# Substitutions in a minibinder directed at a Rieske domain

The surface covered by the binder was a largely hydrophobic strand edge, flanked by an exposed tryptophan and a pair of acidic residues. It belonged to a Rieske domain-containing protein from Gemmatimonadaceae. All structures and binding outcomes described here came from computation, not from experiment.

Target sequence: MSGADVGTWEPVARVDDVPTDYPLALALVDGRRICLVRVHDEVFAMEDRCPHRDFPLSGGDVVNGCLECPFHGARFDVRTGNCVSGPSEGDAVKVYPVLQVNGVVLLGGSYPVPGARTHDP

Starting sequence of the 65-residue minibinder: PPEIFEFRLNFLHDGKPVTIRVRAEVEDGTLEIIDFESNVPPDELPEDYEEIMRRDILEAIERLQ

The binder's first strand paired with the target backbone at Val98 and Gln100, its second strand reached target Arg79 and Thr80, and its helix lay over target Trp9. Each step altered the binder and was compared with the parent, the best design up to that point.

## 1. Positions 6, 11 and 64

Glutamate 6 was changed to glutamine, phenylalanine 11 to tyrosine and leucine 64 to phenylalanine. Glu6 had only grazed the target, whereas Phe11 lay against target Pro97 and Tyr111, and Leu64 against Val101 and Val104. Predicted affinity was far lower. The variant could not be placed reliably, leaving the cause unresolved.

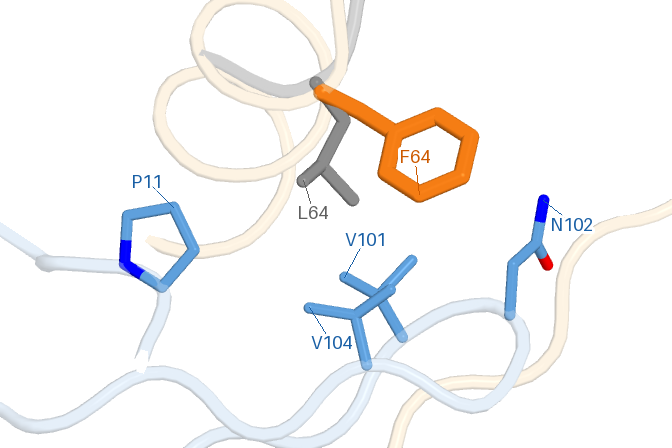
Leucine 64 to phenylalanine, overlaid on the parent's pose near target Val101 and Val104, with the old side chain gray, the new one orange and target residues blue. Dashes in these pictures mark polar contacts in a single prediction; the discussion ignores those that don't recur across predictions.

## 2. Positions 6, 9 and 59

Glutamate 6 became methionine, leucine 9 aspartate and glutamate 59 glycine. Of these, only Leu9 had made substantial contact, with target Trp9 and Leu99. The combination was predicted to be severely damaging. No dependable binding geometry emerged; a charge among hydrophobic groups or a helix loosened by glycine may have contributed.

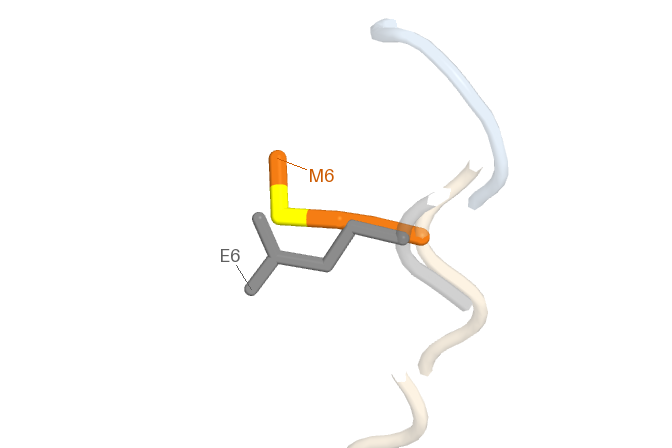
Glutamate 6 to methionine, overlaid on the parent's pose, with no target residue near enough to draw.

## 3. Positions 3, 17 and 55

This step changed glutamate 3 to leucine, proline 17 to tryptophan and arginine 55 to histidine. Pro17 had rested on target Arg79 and Thr80, Arg55 had brushed Gly7, and Glu3 lacked a steady partner. The variant scored far below the parent. Its placement was uncertain, so crowding by tryptophan remained only a possibility.

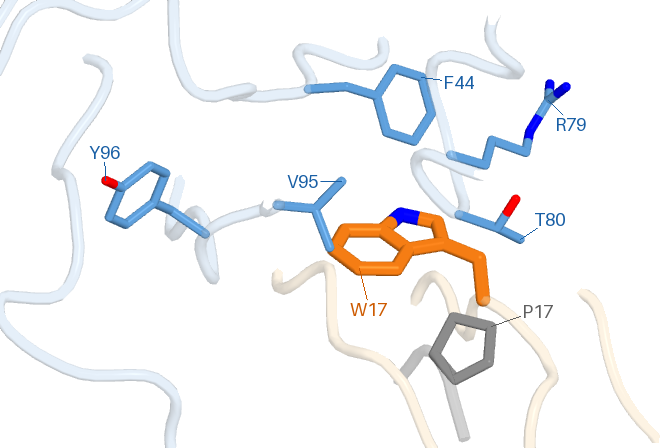
Proline 17 to tryptophan, with target Phe44, Arg79 and Thr80.

## 4. Positions 11, 17 and 56

The substitutions were phenylalanine 11 to serine, proline 17 to phenylalanine and aspartate 56 to glutamate. In the parent, Phe11 met target Pro97 and Tyr111, Pro17 met Arg79 and Thr80, and Asp56 both touched and hydrogen-bonded to Trp9. Predicted affinity fell steeply. Ser11 lost target Tyr111, Phe17 exchanged Thr80 for Phe44, and Glu56 retained the hydrogen bond without the packing. Reduced burial at 11 and 56 was a plausible cause.

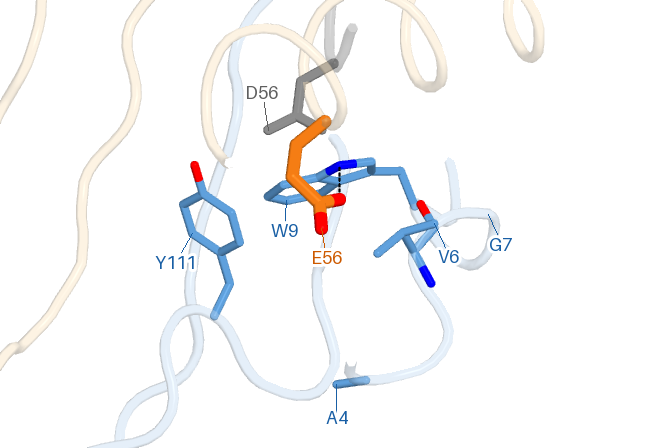
Aspartate 56 to glutamate, with target Val6, Gly7 and Trp9.

## 5. Positions 4, 8 and 17

Isoleucine 4 was changed to leucine, arginine 8 to isoleucine and proline 17 to serine. Ile4 had no steady contact, Arg8 formed salt bridges with target Asp41 and Glu42 while pairing with Gln100, and Pro17 touched Arg79 and Thr80. Together these were predicted to be advantageous, and the variant became the parent.

Ile8 preserved the pairing, and Ser17 kept only target Arg79. Binder Arg21 gained a salt bridge to target Asp41, and binder Glu59 settled against Thr8 and Trp9, although Phe5 and Phe7 each lost a contact. Isoleucine's preference for strands may have helped, but no substitution was tested alone.

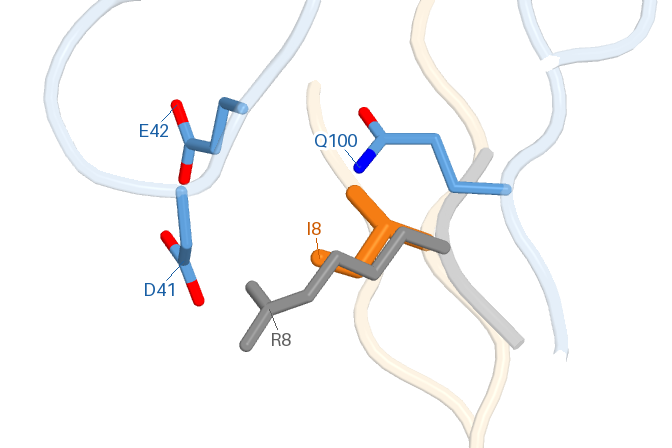
Arginine 8 to isoleucine, with target Asp41, Glu42 and Gln100.

## 6. Positions 6, 10 and 12

Glutamate 6 became aspartate, asparagine 10 leucine and leucine 12 valine. Glu6 was peripheral; Asn10 had hydrogen-bonded to the backbones of target Val43 and Val98 and touched Phe44, while Leu12 covered Thr80 and Val95. The set was predicted to be tolerated, and the parent was retained. Leu10 kept the backbone pairing and added contact with target Glu42 and Val98, perhaps offsetting its lost bond to Val43 and the loss of Thr80 by Val12.

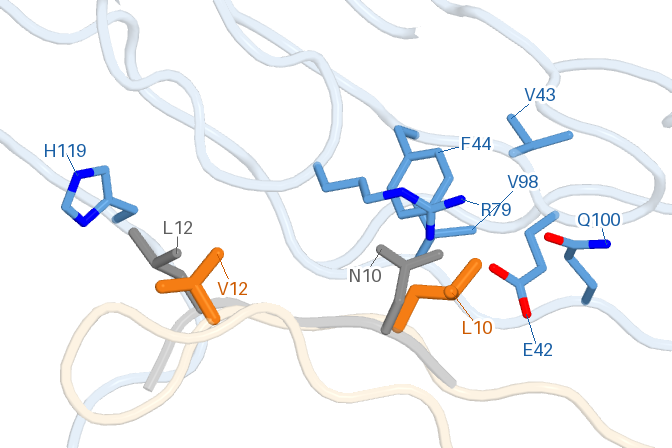
Asparagine 10 to leucine and leucine 12 to valine, with target Glu42, Phe44, Arg79 and Val98.

## 7. Position 64

Leucine 64, which lay against target Val104, was changed to tyrosine. This was predicted to be damaging. Tyr64 met target Pro11 and Leu106 instead, while binder Glu59 and Arg63 lost contacts with Trp9, and Ala60 with Leu99. The larger ring probably displaced the helix.

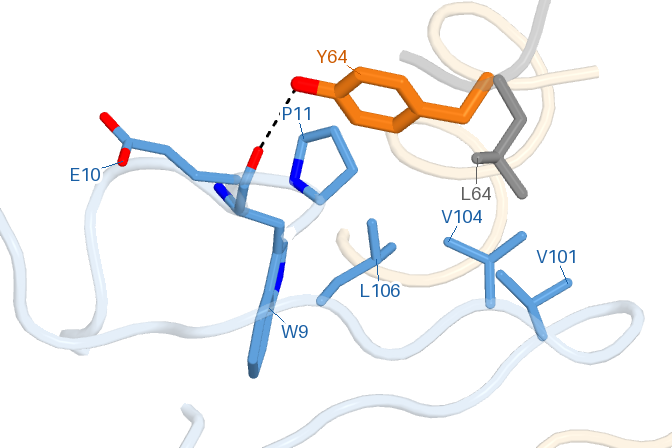
Leucine 64 to tyrosine, with target Pro11, Val104 and Leu106.

## 8. Positions 9, 12 and 63

This step changed leucine 9 to phenylalanine, leucine 12 to tyrosine and arginine 63 to glutamate. Leu9 had touched target Trp9 and Leu99, Leu12 had touched Thr80 and Val95, and Arg63 had bonded to the Trp9 backbone. The variant scored level with the parent, which stayed. Phe9 kept target Leu99, Tyr12 met Thr80 and His119, and Glu63 touched Pro11. New contacts apparently balanced those lost around target Trp9.

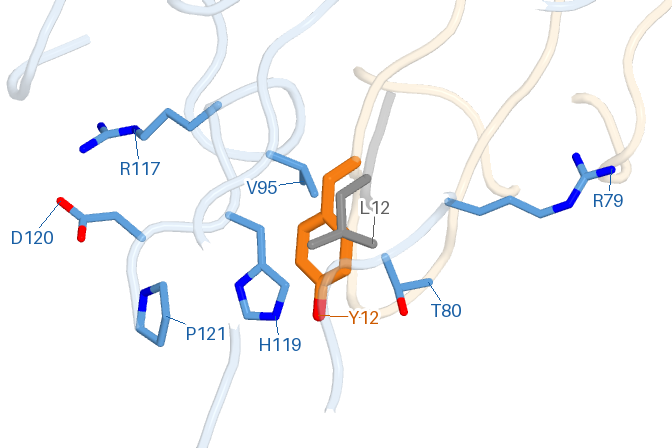
Leucine 12 to tyrosine, with target Thr80, Val95 and His119.

## 9. Position 9

Leucine 9, situated against target Trp9 and Leu99, became asparagine. Predicted affinity was essentially unchanged, and the substitution was not kept. Asn9 still touched target Leu99 and hydrogen-bonded to the Val98 backbone, while binder Glu6 paired with target Asn102. These polar contacts may have compensated for lost hydrophobic burial.

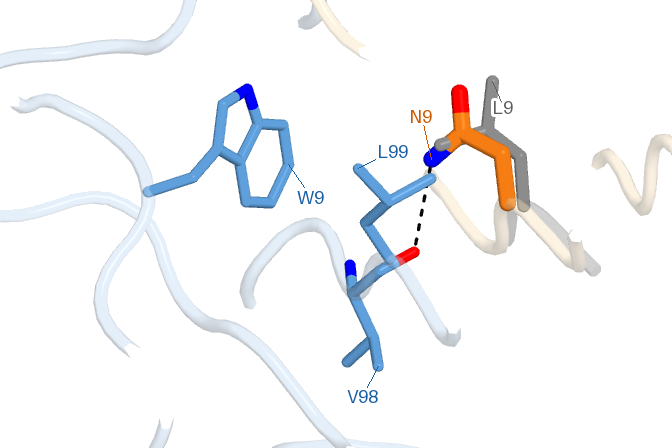
Leucine 9 to asparagine, with target Trp9, Val98 and Leu99.

## 10. Position 10

Asparagine 10 was changed to alanine. It had bonded to target Val43 and Val98 and touched Phe44. The truncation was predicted to be tolerated but was not adopted. Ala10 retained the Phe44 contact and the Val98 pairing, suggesting, as Leu10 had, that the bond to Val43 was dispensable.

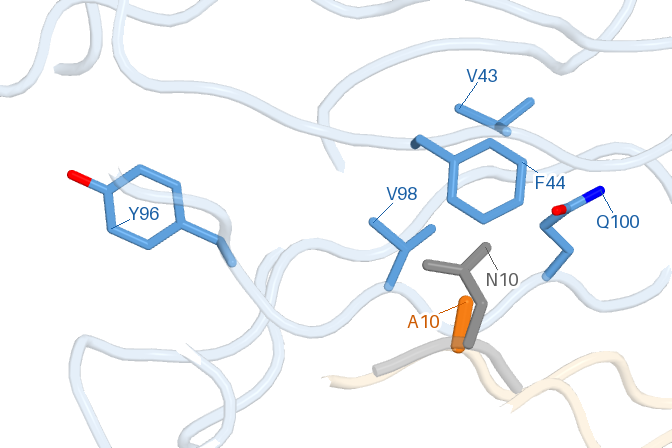
Asparagine 10 to alanine, with target Val43, Phe44 and Val98.

## 11. Positions 6, 7 and 8

The substitutions were glutamate 6 to leucine, phenylalanine 7 to methionine and isoleucine 8 to valine. Glu6 had skimmed the target, Phe7 had covered its Val101, and Ile8 had paired with Gln100. The result scored below the parent. All three positions kept their partners, and although binder Glu59 lost target Trp9, the contacts offered no clear explanation.

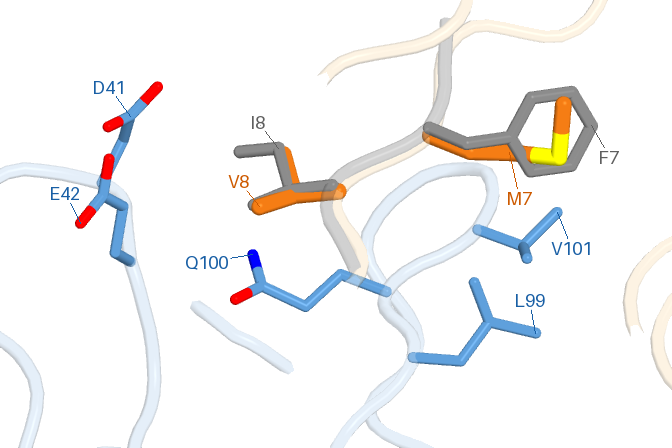
Isoleucine 8 to valine and phenylalanine 7 to methionine, with target Leu99, Gln100 and Val101.

## 12. Position 59

Glutamate 59 was changed to arginine. It had lain against target Thr8 and Trp9 and bonded to the latter's backbone. Predicted affinity held steady, so the parent remained. Arg59 made only glancing contact, implying that the glutamate's interactions contributed little.

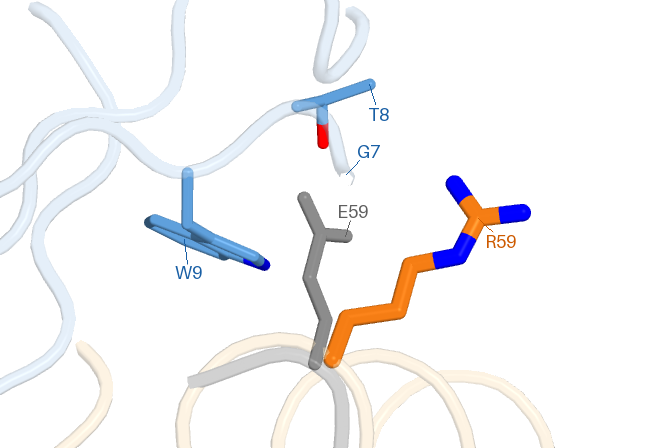
Glutamate 59 to arginine, with target Gly7, Thr8 and Trp9.

## 13. Position 59

Glutamate 59, still beside target Thr8 and Trp9, was next changed to leucine. The variant scored about the same as the parent and was set aside. Leu59 merely brushed target Trp9, consistent with a peripheral position needing no particular charge.

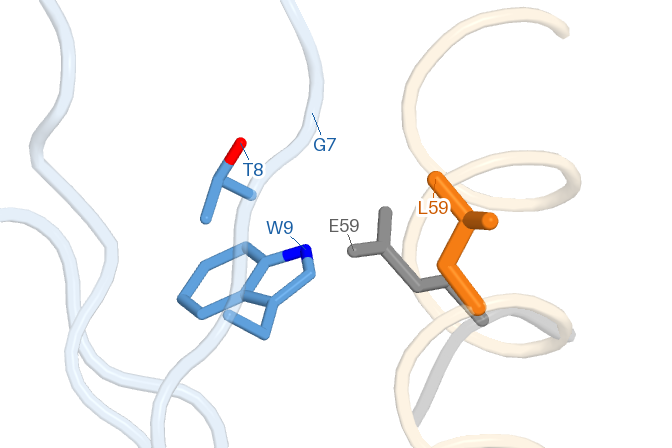
Glutamate 59 to leucine, with target Gly7, Thr8 and Trp9.

## 14. Positions 7, 9 and 59

Phenylalanine 7 became asparagine, leucine 9 methionine and glutamate 59 aspartate. Their target partners had been Val101 for Phe7, Trp9 and Leu99 for Leu9, and Thr8 and Trp9 for Glu59. Predicted affinity was lower. Asn7 scarcely reached the target, Met9 kept only Leu99, and Asp59 disengaged. Since positions 9 and 59 had accepted other substitutions, losing the ring at 7 was the likeliest cause, though it was not isolated.

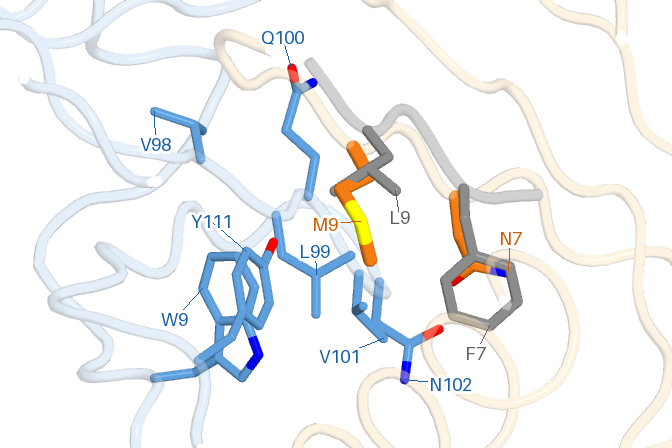
Leucine 9 to methionine and phenylalanine 7 to asparagine, with target Trp9, Leu99 and Val101.

## 15. Positions 7, 12 and 14

This step changed phenylalanine 7 to tyrosine, leucine 12 to lysine and aspartate 14 to asparagine. Phe7 had contacted target Val101, Leu12 had contacted Thr80 and Val95, and Asp14 had no regular partner. These substitutions were predicted to be highly damaging. No trustworthy complex was obtained, although adding polar groups at two hydrophobic contacts could have been costly.

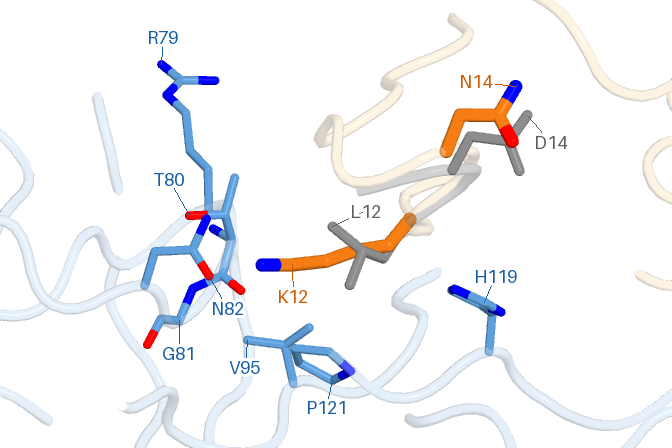
Leucine 12 to lysine and aspartate 14 to asparagine, overlaid on the parent's pose near target Arg79, Thr80 and Val95.

## 16. Positions 12, 57 and 59

Leucine 12 was changed to methionine, isoleucine 57 to valine and glutamate 59 to phenylalanine. Leu12 had covered target Thr80 and Val95, Ile57 had grazed Leu99, and Glu59 had met Thr8 and Trp9. The variant scored below the parent. Met12 kept both partners, Val57 engaged target Leu99 as binder Ala60 left it, and Phe59 moved to target Val6 and Gly7. The helix may have been seated less favorably.

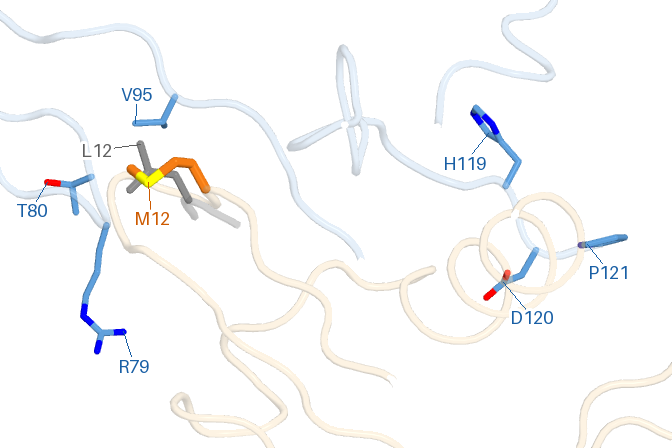
Leucine 12 to methionine, with target Thr80 and Val95.

## 17. Position 56

Aspartate 56, which touched and hydrogen-bonded to target Trp9, became serine. The substitution was predicted to be advantageous and was carried forward. Ser56 preserved both interactions, and binder Phe7 regained target Leu99. A small, neutral hydroxyl probably cost less to bury beside the indole than a carboxylate.

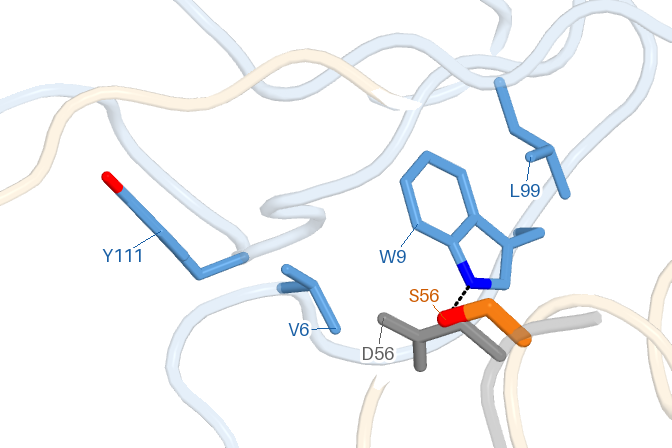
Aspartate 56 to serine, with target Val6, Trp9 and Leu99.

## What the predictions favored

The best design combined Leu4, Ile8 and Ser17 from step 5 with Ser56 from step 17. Its interface was modelled with confidence, and its predicted affinity was far higher than that of the starting design.

Final sequence: PPELFEFILNFLHDGKSVTIRVRAEVEDGTLEIIDFESNVPPDELPEDYEEIMRRSILEAIERLQ

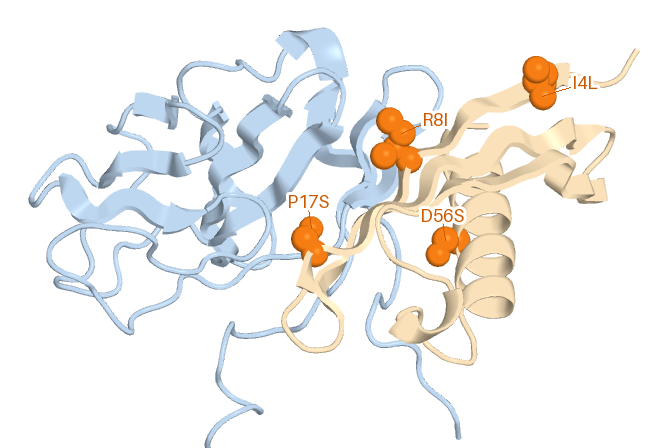
The final complex, with the target pale blue, the binder pale orange and side chains differing from the start as orange spheres.

The predictions favored a strand paired through binder positions 8 and 10 with target Gln100 and Val98. Hydrophobic side chains accompanied it: Phe5 and Phe7 over target Val101, Phe11 on Pro97, and Leu12 on Thr80 and Val95. Position 8 did not need a positive charge in a design where Arg21 reached the target's acidic pair. On the helix, the evidence from single substitutions supported a small, neutral hydrogen-bonding residue at 56, against target Trp9, and leucine over tyrosine at 64, against Val104. Positions 9, 10 and 59 were more permissive.

Aromatic residues at 64 or 17, and any replacement of Phe7 or Phe11, appeared only in variants with lower predicted affinity. The predictions therefore favored avoiding them, although only Tyr64 was tested by itself.